Q: A tryptophan sits in a helix of this target, beside a patch of tyrosine, leucine and methionine. The protein is a glutathione S-transferase N-terminal domain-containing protein from Candidatus Paracaedibacteraceae, paired here with a 67-residue minibinder.

Target: MKKFILGAFALSMISACDARRNQPLPQDTVVNSDKKEAEVVIYTSDLCSWCTSAKDILNEQKIAYREINVRGNKKLIDEMEAKTGKRTVPQIVINGEHIGSYLSLASESMSGDLDKRLGRDKKEA

Starting binder: QPLSEREADRYLRREILEMLQRAMTLPDYKAFLAAKAGMRIYRYFKKNKDLRGALRRLRRAERIVFA

Folding the sequences together gives this model.
């Protein structure tokens, strides 16, 4: 027990320790909501032409995404680095997995891997 | 027999992807420029349905990127 996980006794209350931080993620035990589209996050900044180019790919493929603009915000940049290992933009995270920057997004768009991440059926039309 | 639009689309995407994979051995800015050119060429094909023109543009982009 590393340190009196404070929440030991108040644990049942808020043990912020691993057990509670291990917050049951319904999705982890469910084979997944097959109908849910993937969660797509892109980290951007102002005056970033590669960020615009990455969003163009997402928009052209009609992918819903959440944009986190980190301009001038050290806290957001630190959060991006914790999630991706990078302090430069753009960075794209899908379903919690960092897939890379503009180059990775473009490559996966061409290879079909992006559609697989989104759970889109490969309908060979 | 001429390729269907779907076959041409797949062929072009494969060619673009191959350029991008090769460009990953270069400095990052060249790899990013290759990816931007590839996406622009793909958009050209989707608008004009001109596989031969898209491939000519791709070969020109390759010469610039890998020069």
């Amino acid at each position: 027990m590393k340190k009196f996980i404070l929440g030991a006794f108040a644990l049942s209350m808020i043990s912020a320790c691993d057990a509670r931080r291990n917050q049951p993620l319904p999705q982890d035990t469910v084979v997944n909501s097959d109908k849910k589209e993937a969660e797509v996050v892109i980290y951007t900044s102002d005056l970033c032409s590669w960020c615009t180019s990455a969003k163009d790919i997402l928009n052209e493929q009609k992918i819903a995404y959440r944009e986190i603009n980190v301009r001038g915000n050290k806290k957001l940049i630190d959060e991006m680095e914790a999630k991706t290992g990078k302090r430069t933009v753009p960075q794209i995270v899908i379903n919690g997995e960092h897939i890379g920057s503009y180059l990775s997004l473009a490559s996966e768009s061409m290879s079909g891997d992006l559609d697989k991440r989104l759970g889109r059926d490969k309908k060979e039309a | 027999q001429p390729l269907s639009e779907r076959e041409a689309d797949r062929y072009l995407r494969r060619e673009i992807l191959e350029m991008l994979q090769r460009a990953m051995t270069l400095p990052d800015y060249k790899a990013f420029l290759a990816a931007k050119a590839g996406m622009r060429i793909y958009r050209y094909f989707k608008k004009n349905k001109d596989l031969r023109g898209a491939l000519r543009r791709l070969r020109r982009a390759e010469r610039i990127v890998f020069a």

How do they meet?

A: All structures and binding verdicts here are computed predictions, not measurements. The binder's first helix lies along target L103, A106, S107, M110 and S111. Its second covers that tryptophan, W50, along with target Y102, I57 and M110, and binder R43 forms a salt bridge with target E60.

Q: In the first trial, does R13H+K36I do anything to binding?

A: Yes, it is predicted to weaken it greatly, leaving no reliable pose. Binder R13 hydrogen-bonds to the backbone of target M110, and binder K36 to target S53. Histidine has less reach and isoleucine's side chain cannot hydrogen-bond, so either swap could be responsible.

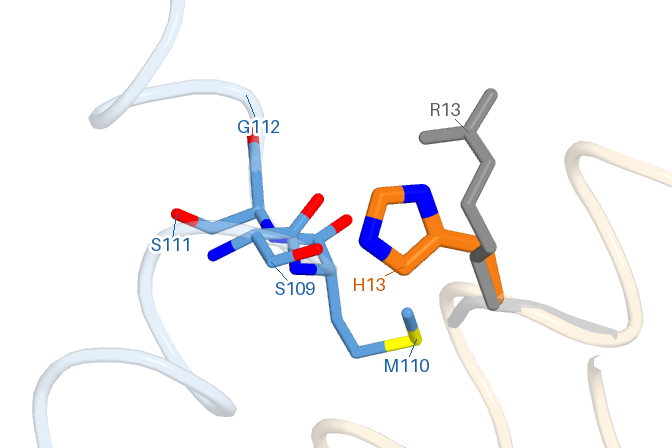
R13H laid onto the earlier pose near target M110 and S111, with the old side chain gray, the new one orange and target residues blue. The close-ups each come from a single predicted structure, whose polar contacts are dashed; the text counts only contacts that most of the models share.

Q: Evaluate L20W+A31Y+R43P: better, worse or equivalent?

A: A far worse binder, by prediction, with no dependable placement. Binder L20 rests against target A106 and S107, and A31 grazes target L103, so large rings may not fit. Proline removes the salt bridge to target E60 and can disrupt the second helix.

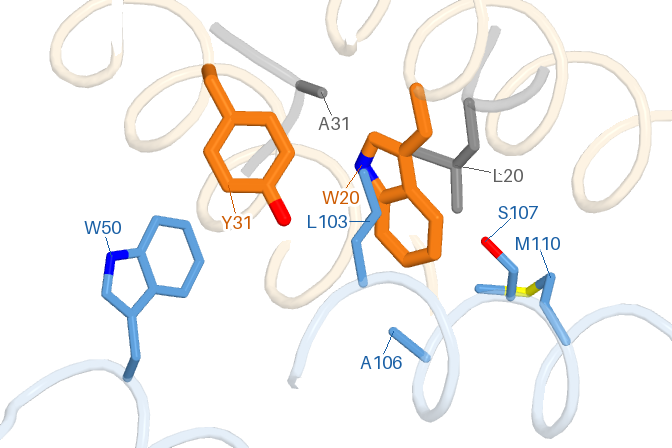
L20W and A31Y near target L103, A106 and S107.

Q: Does L20K+K36H+Y42F bind more or less avidly?

A: Much less avidly in the model, which finds no convincing pose. Lysine puts a charge where leucine meets target A106 and S107, histidine may not reach target S53, and binder Y42, against target M110, loses its hydroxyl. Their effects cannot be separated.

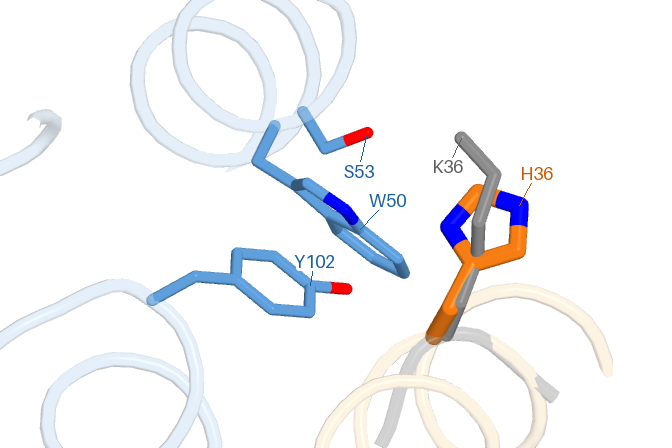
K36H laid onto the earlier pose near target W50, S53 and Y102.

Q: What would you expect from L17F+M24W+F32Y?

A: Expect stronger binding, making this the best design so far. Binder F17 keeps target M110 and S111 but loses S107. W24 extends from target L103 to S104. Y32 keeps target W50 and Y102, adds L103 and hydrogen-bonds to S101, while binder A31 settles against L103. Broader aromatic coverage plausibly helps, though no single swap earns the credit.

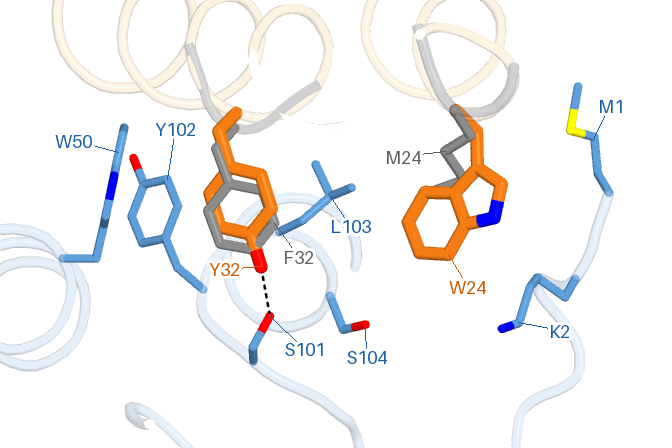
F32Y and M24W near target W50, S101, Y102, L103 and S104.

Q: Building on that, does Q21L+T25D+A31I change binding?

A: Yes, predicted binding falls sharply, and the pose becomes uncertain. Binder Q21 and T25 have no lasting target contacts to lose. A31 sits against target L103, where a branched isoleucine may be too bulky.

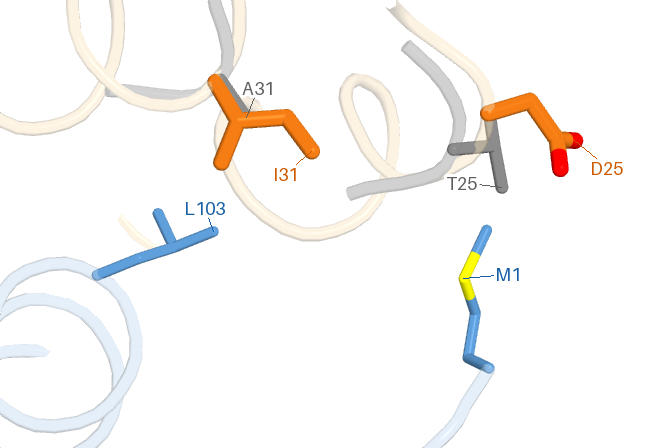
A31I and T25D laid onto the earlier pose near target M1 and L103.

Q: How does L20K+Y32E rate?

A: As a much worse binder in the prediction, without a settled pose. Binder L20, against target S107, again becomes charged. Glutamate replaces the ring that meets target W50, Y102 and L103, and may suit that largely nonpolar surface poorly.

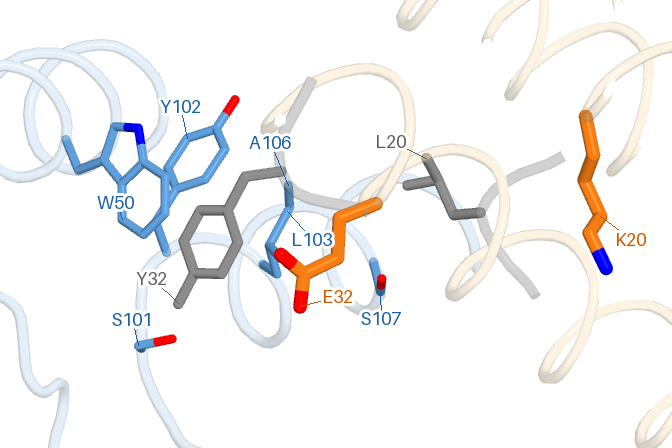
Y32E and L20K near target W50, Y102, L103 and S107.

Q: Is F17W+A31V more or less avid than the best design so far?

A: Far less avid, as modelled, with no trustworthy arrangement. Both swaps enlarge side chains already touching the target: binder F17 at M110 and S111, and A31 at L103. Crowding is a reasonable guess at either site.

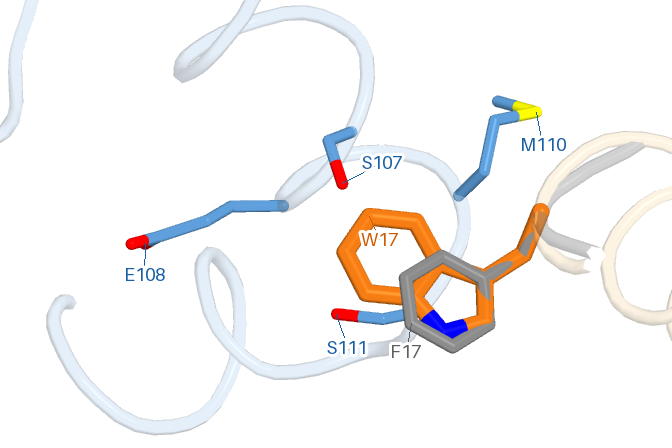
F17W laid onto the earlier pose near target S107, M110 and S111.

Q: What should happen with Y32K+K36Q?

A: Expect stronger binding, so this becomes the best design so far. Binder K32 keeps target W50 and Y102 but gives up L103 and the S101 hydrogen bond. Q36 stays on target W50, trading the S53 hydrogen bond for a backbone hydrogen bond to Y102. Binder L33 now reaches target W50, and F17 reaches S107. Lysine's long hydrocarbon stem and positive tip can suit aromatic rings, though the gain belongs to the pair of swaps.

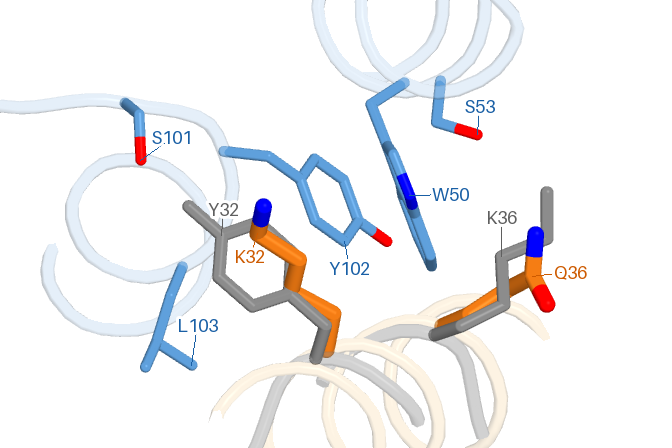
Y32K and K36Q near target W50, S53 and Y102.

Q: From there, does Q21E+W24M+K32R affect binding?

A: Yes, the model weakens it greatly and docks the binder differently. Binder R32 leaves target W50 and Y102 for T52 and a salt bridge with D56. M24 touches target W50 and L103 instead of L103 and S104, and E21 brushes L103. The new salt bridge apparently cannot make up for the rearrangement.

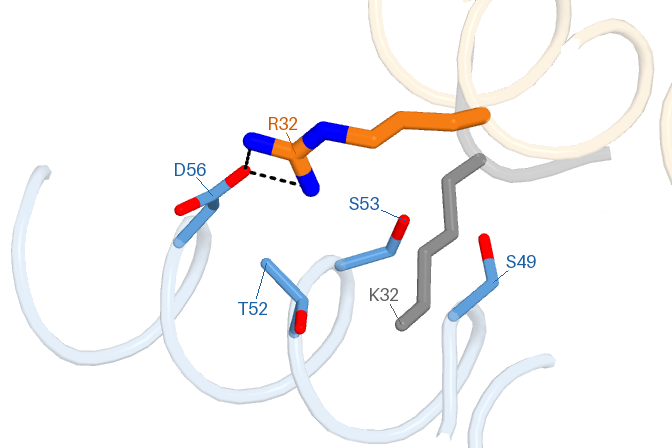
K32R near target T52 and D56, with the old binder laid onto the new pose.

Q: Evaluate M19F+Q21E+W24M.

A: A far worse binder by prediction, with no clear docking. Binder M19 and Q21 make no persistent target contact, so the only obvious loss is the W24 ring on target L103 and S104. That need not be the cause.

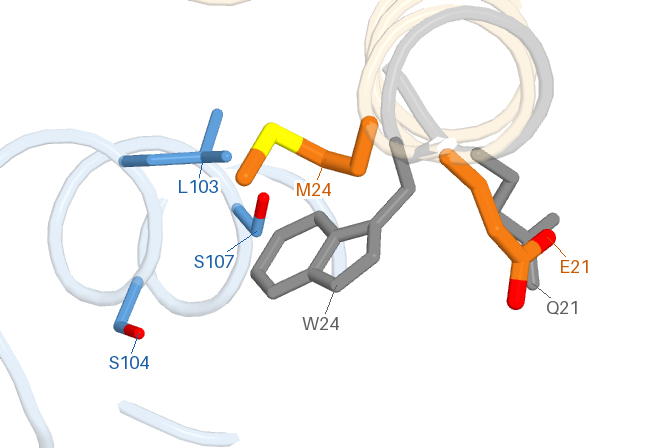
W24M and Q21E laid onto the earlier pose near target L103, S104 and S107.

Q: Does F17L+W24M+K32R bind more or less avidly?

A: Less avidly in the prediction, and the pose shifts. Binder L17 keeps target S107, M110 and S111, but M24 only skims L103 and S107. R32 holds target W50 without Y102, and Q36 loses its hydrogen bond to Y102. Binder R13 regains its bond to the target M110 backbone and A35 meets target L103, apparently too little compensation.

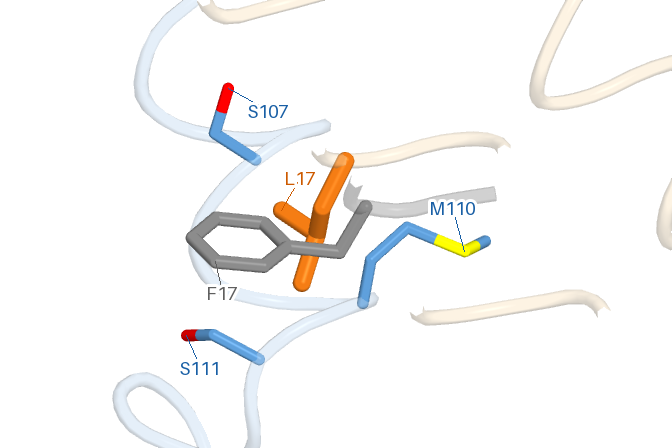
F17L near target S107, M110 and S111.

Q: What would you expect from Y29P+K32R?

A: Expect weaker binding. Binder position 29 has no stable target contact either way, though proline could disturb the second helix. R32 keeps target W50 but loses Y102, and binder Q36's hydrogen bond to Y102 goes too.

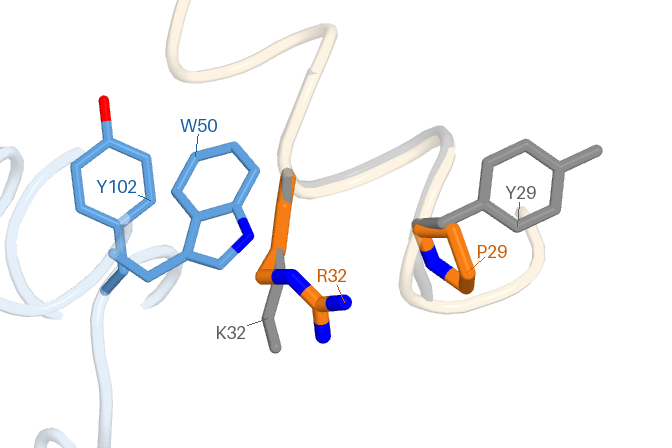
K32R and Y29P with target W50 and Y102.

Q: Does F17L+L20I+Q36P do anything to binding?

A: Yes, a large predicted weakening, with no credible pose. Leucine shrinks the side chain on target M110, and isoleucine changes the shape presented to target A106 and S107. Proline may kink the second helix just where it meets target W50 and Y102.

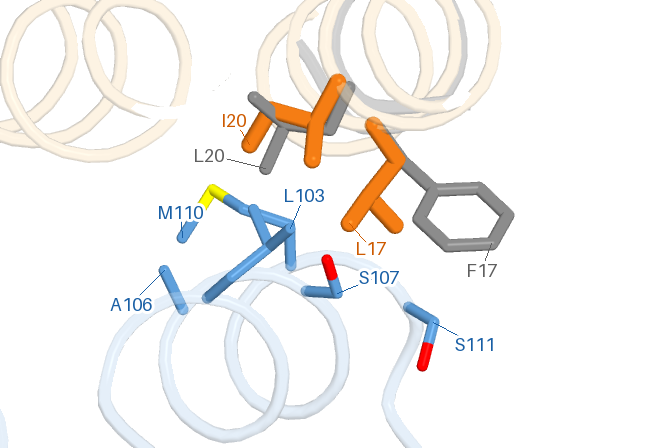
F17L and L20I laid onto the earlier pose near target A106, S107 and M110.

Q: Is W24M+K32R better, worse or equivalent?

A: About equivalent, by prediction, and the best design so far stays. Binder M24 keeps target L103 without S104, and R32 keeps target W50 without Y102, so those lost contacts seem dispensable here. Adding F17L to this pair is predicted to weaken binding, which argues for phenylalanine at 17. Adding Q21E costs far more.

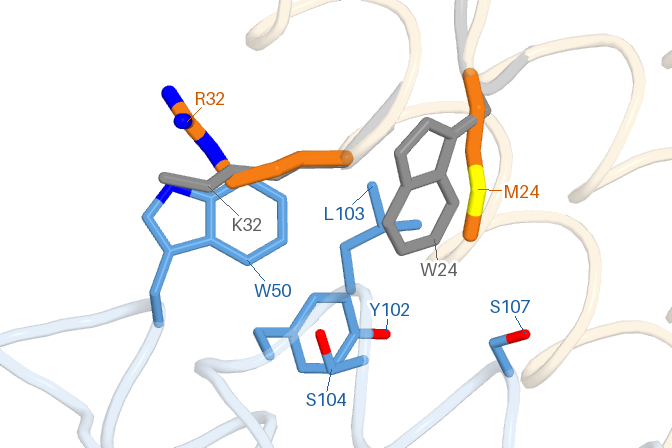
W24M and K32R near target W50, Y102, L103 and S104.

Q: How avidly does Q21E+K32R bind?

A: Much less avidly, the model suggests, and it cannot place the binder with confidence. Binder K32 lies on target W50 and Y102, but arginine there is tolerated alongside W24M. Suspicion therefore falls on Q21E, although Q21 has no regular target contact.

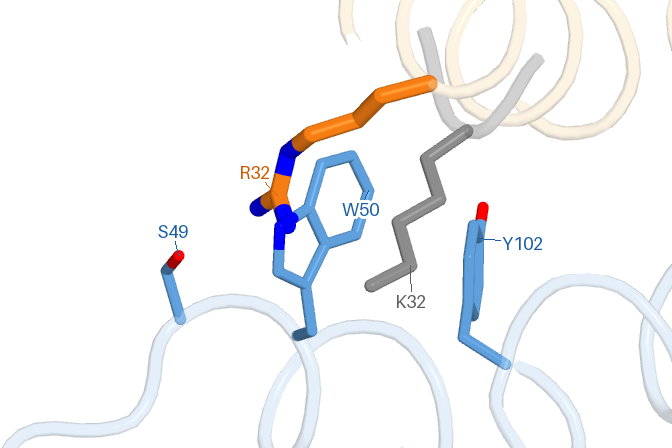
K32R laid onto the earlier pose near target W50 and Y102.

Q: And what would you expect from Q21E+W24M?

A: Expect much weaker binding, in a different pose. Binder E21 now lies against target L103, and M24 exchanges target S104 for W50 while keeping L103. Every variant with Q21E fares far worse in the predictions. A negative charge may be unwelcome here, but the contacts do not establish why.

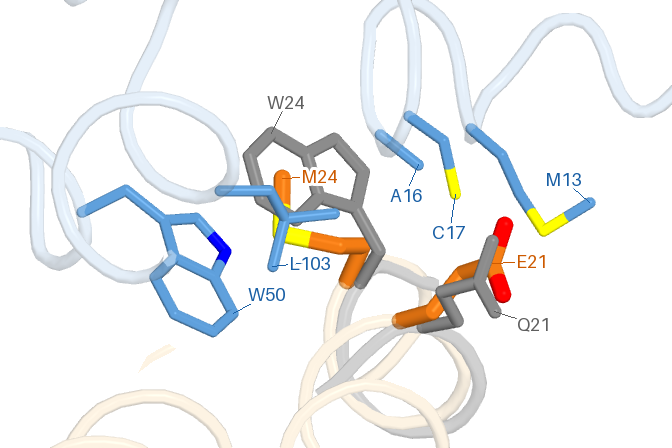
W24M and Q21E near target W50 and L103, with the old binder laid onto the new pose.

Q: Does R13K+I16A alter binding?

A: Yes, it is predicted to weaken it severely, leaving the pose unresolved. Binder R13 and I16 both press on target M110. Lysine keeps the charge but loses arginine's flat end group, and alanine removes most of a nonpolar side chain, probably leaving the methionine less covered.

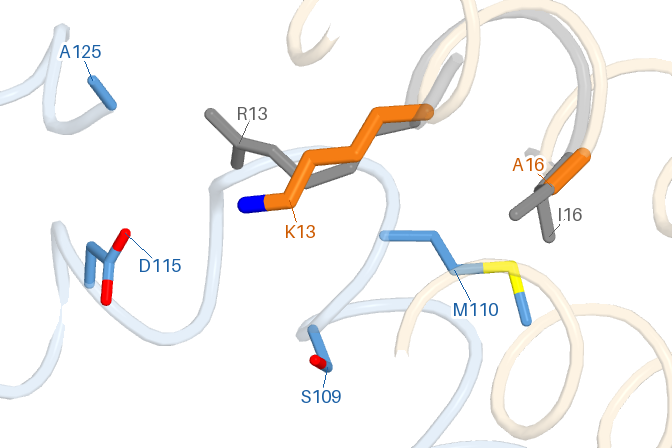
R13K and I16A near target S109, M110 and D115.

Q: Evaluate R13E+K32M.

A: A far worse binder, as computed, with no firm pose. Glutamate shortens the side chain on target M110 and reverses its charge near target D115, which may repel it. Methionine removes the positive tip beside target W50 and Y102. Either could matter.

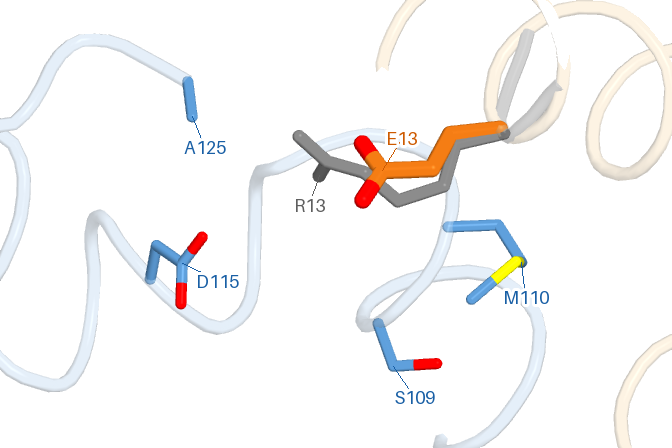
R13E laid onto the earlier pose near target M110 and D115.

Q: Which design is best overall?

A: The one carrying L17F+M24W+F32K+K36Q. It is predicted to bind far better than the start, with a confidently modelled interface.

Final binder: QPLSEREADRYLRREIFEMLQRAWTLPDYKAKLAAQAGMRIYRYFKKNKDLRGALRRLRRAERIVFA

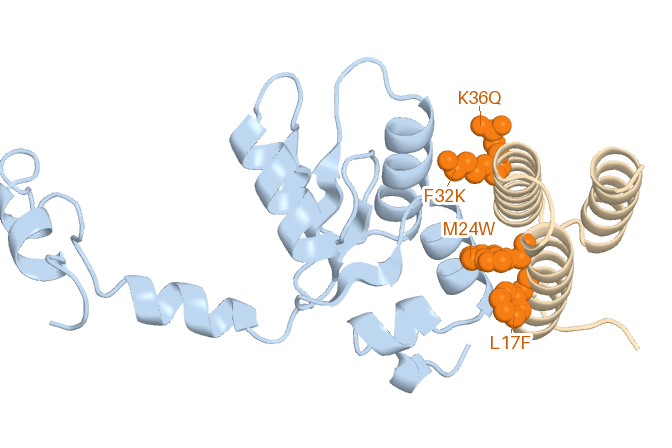
The final complex, with the target pale blue, the binder pale orange and side chains that differ from the start as orange spheres.

Q: What does this target want from a binder?

A: The predictions favor covering target M110 with binder R13, I16, F17, M39 and Y42, with phenylalanine preferred over leucine at 17. They favor leucine at binder 20 against target A106 and S107, and a small alanine at 31 beside target L103. Binder 24 meets L103 with tryptophan, or with methionine when paired with R32.

Around target W50 and Y102, they favor binder K32 and Q36 together, supported by L33 and A35. Binder R43 retains the salt bridge to target E60.

They most clearly disfavor glutamate at binder 21, even though Q21 makes no lasting contact. Designs that replace R13 or L20, enlarge A31 or put proline in the second helix also fare poorly in the predictions, but those swaps always come with others, so the individual blame is uncertain.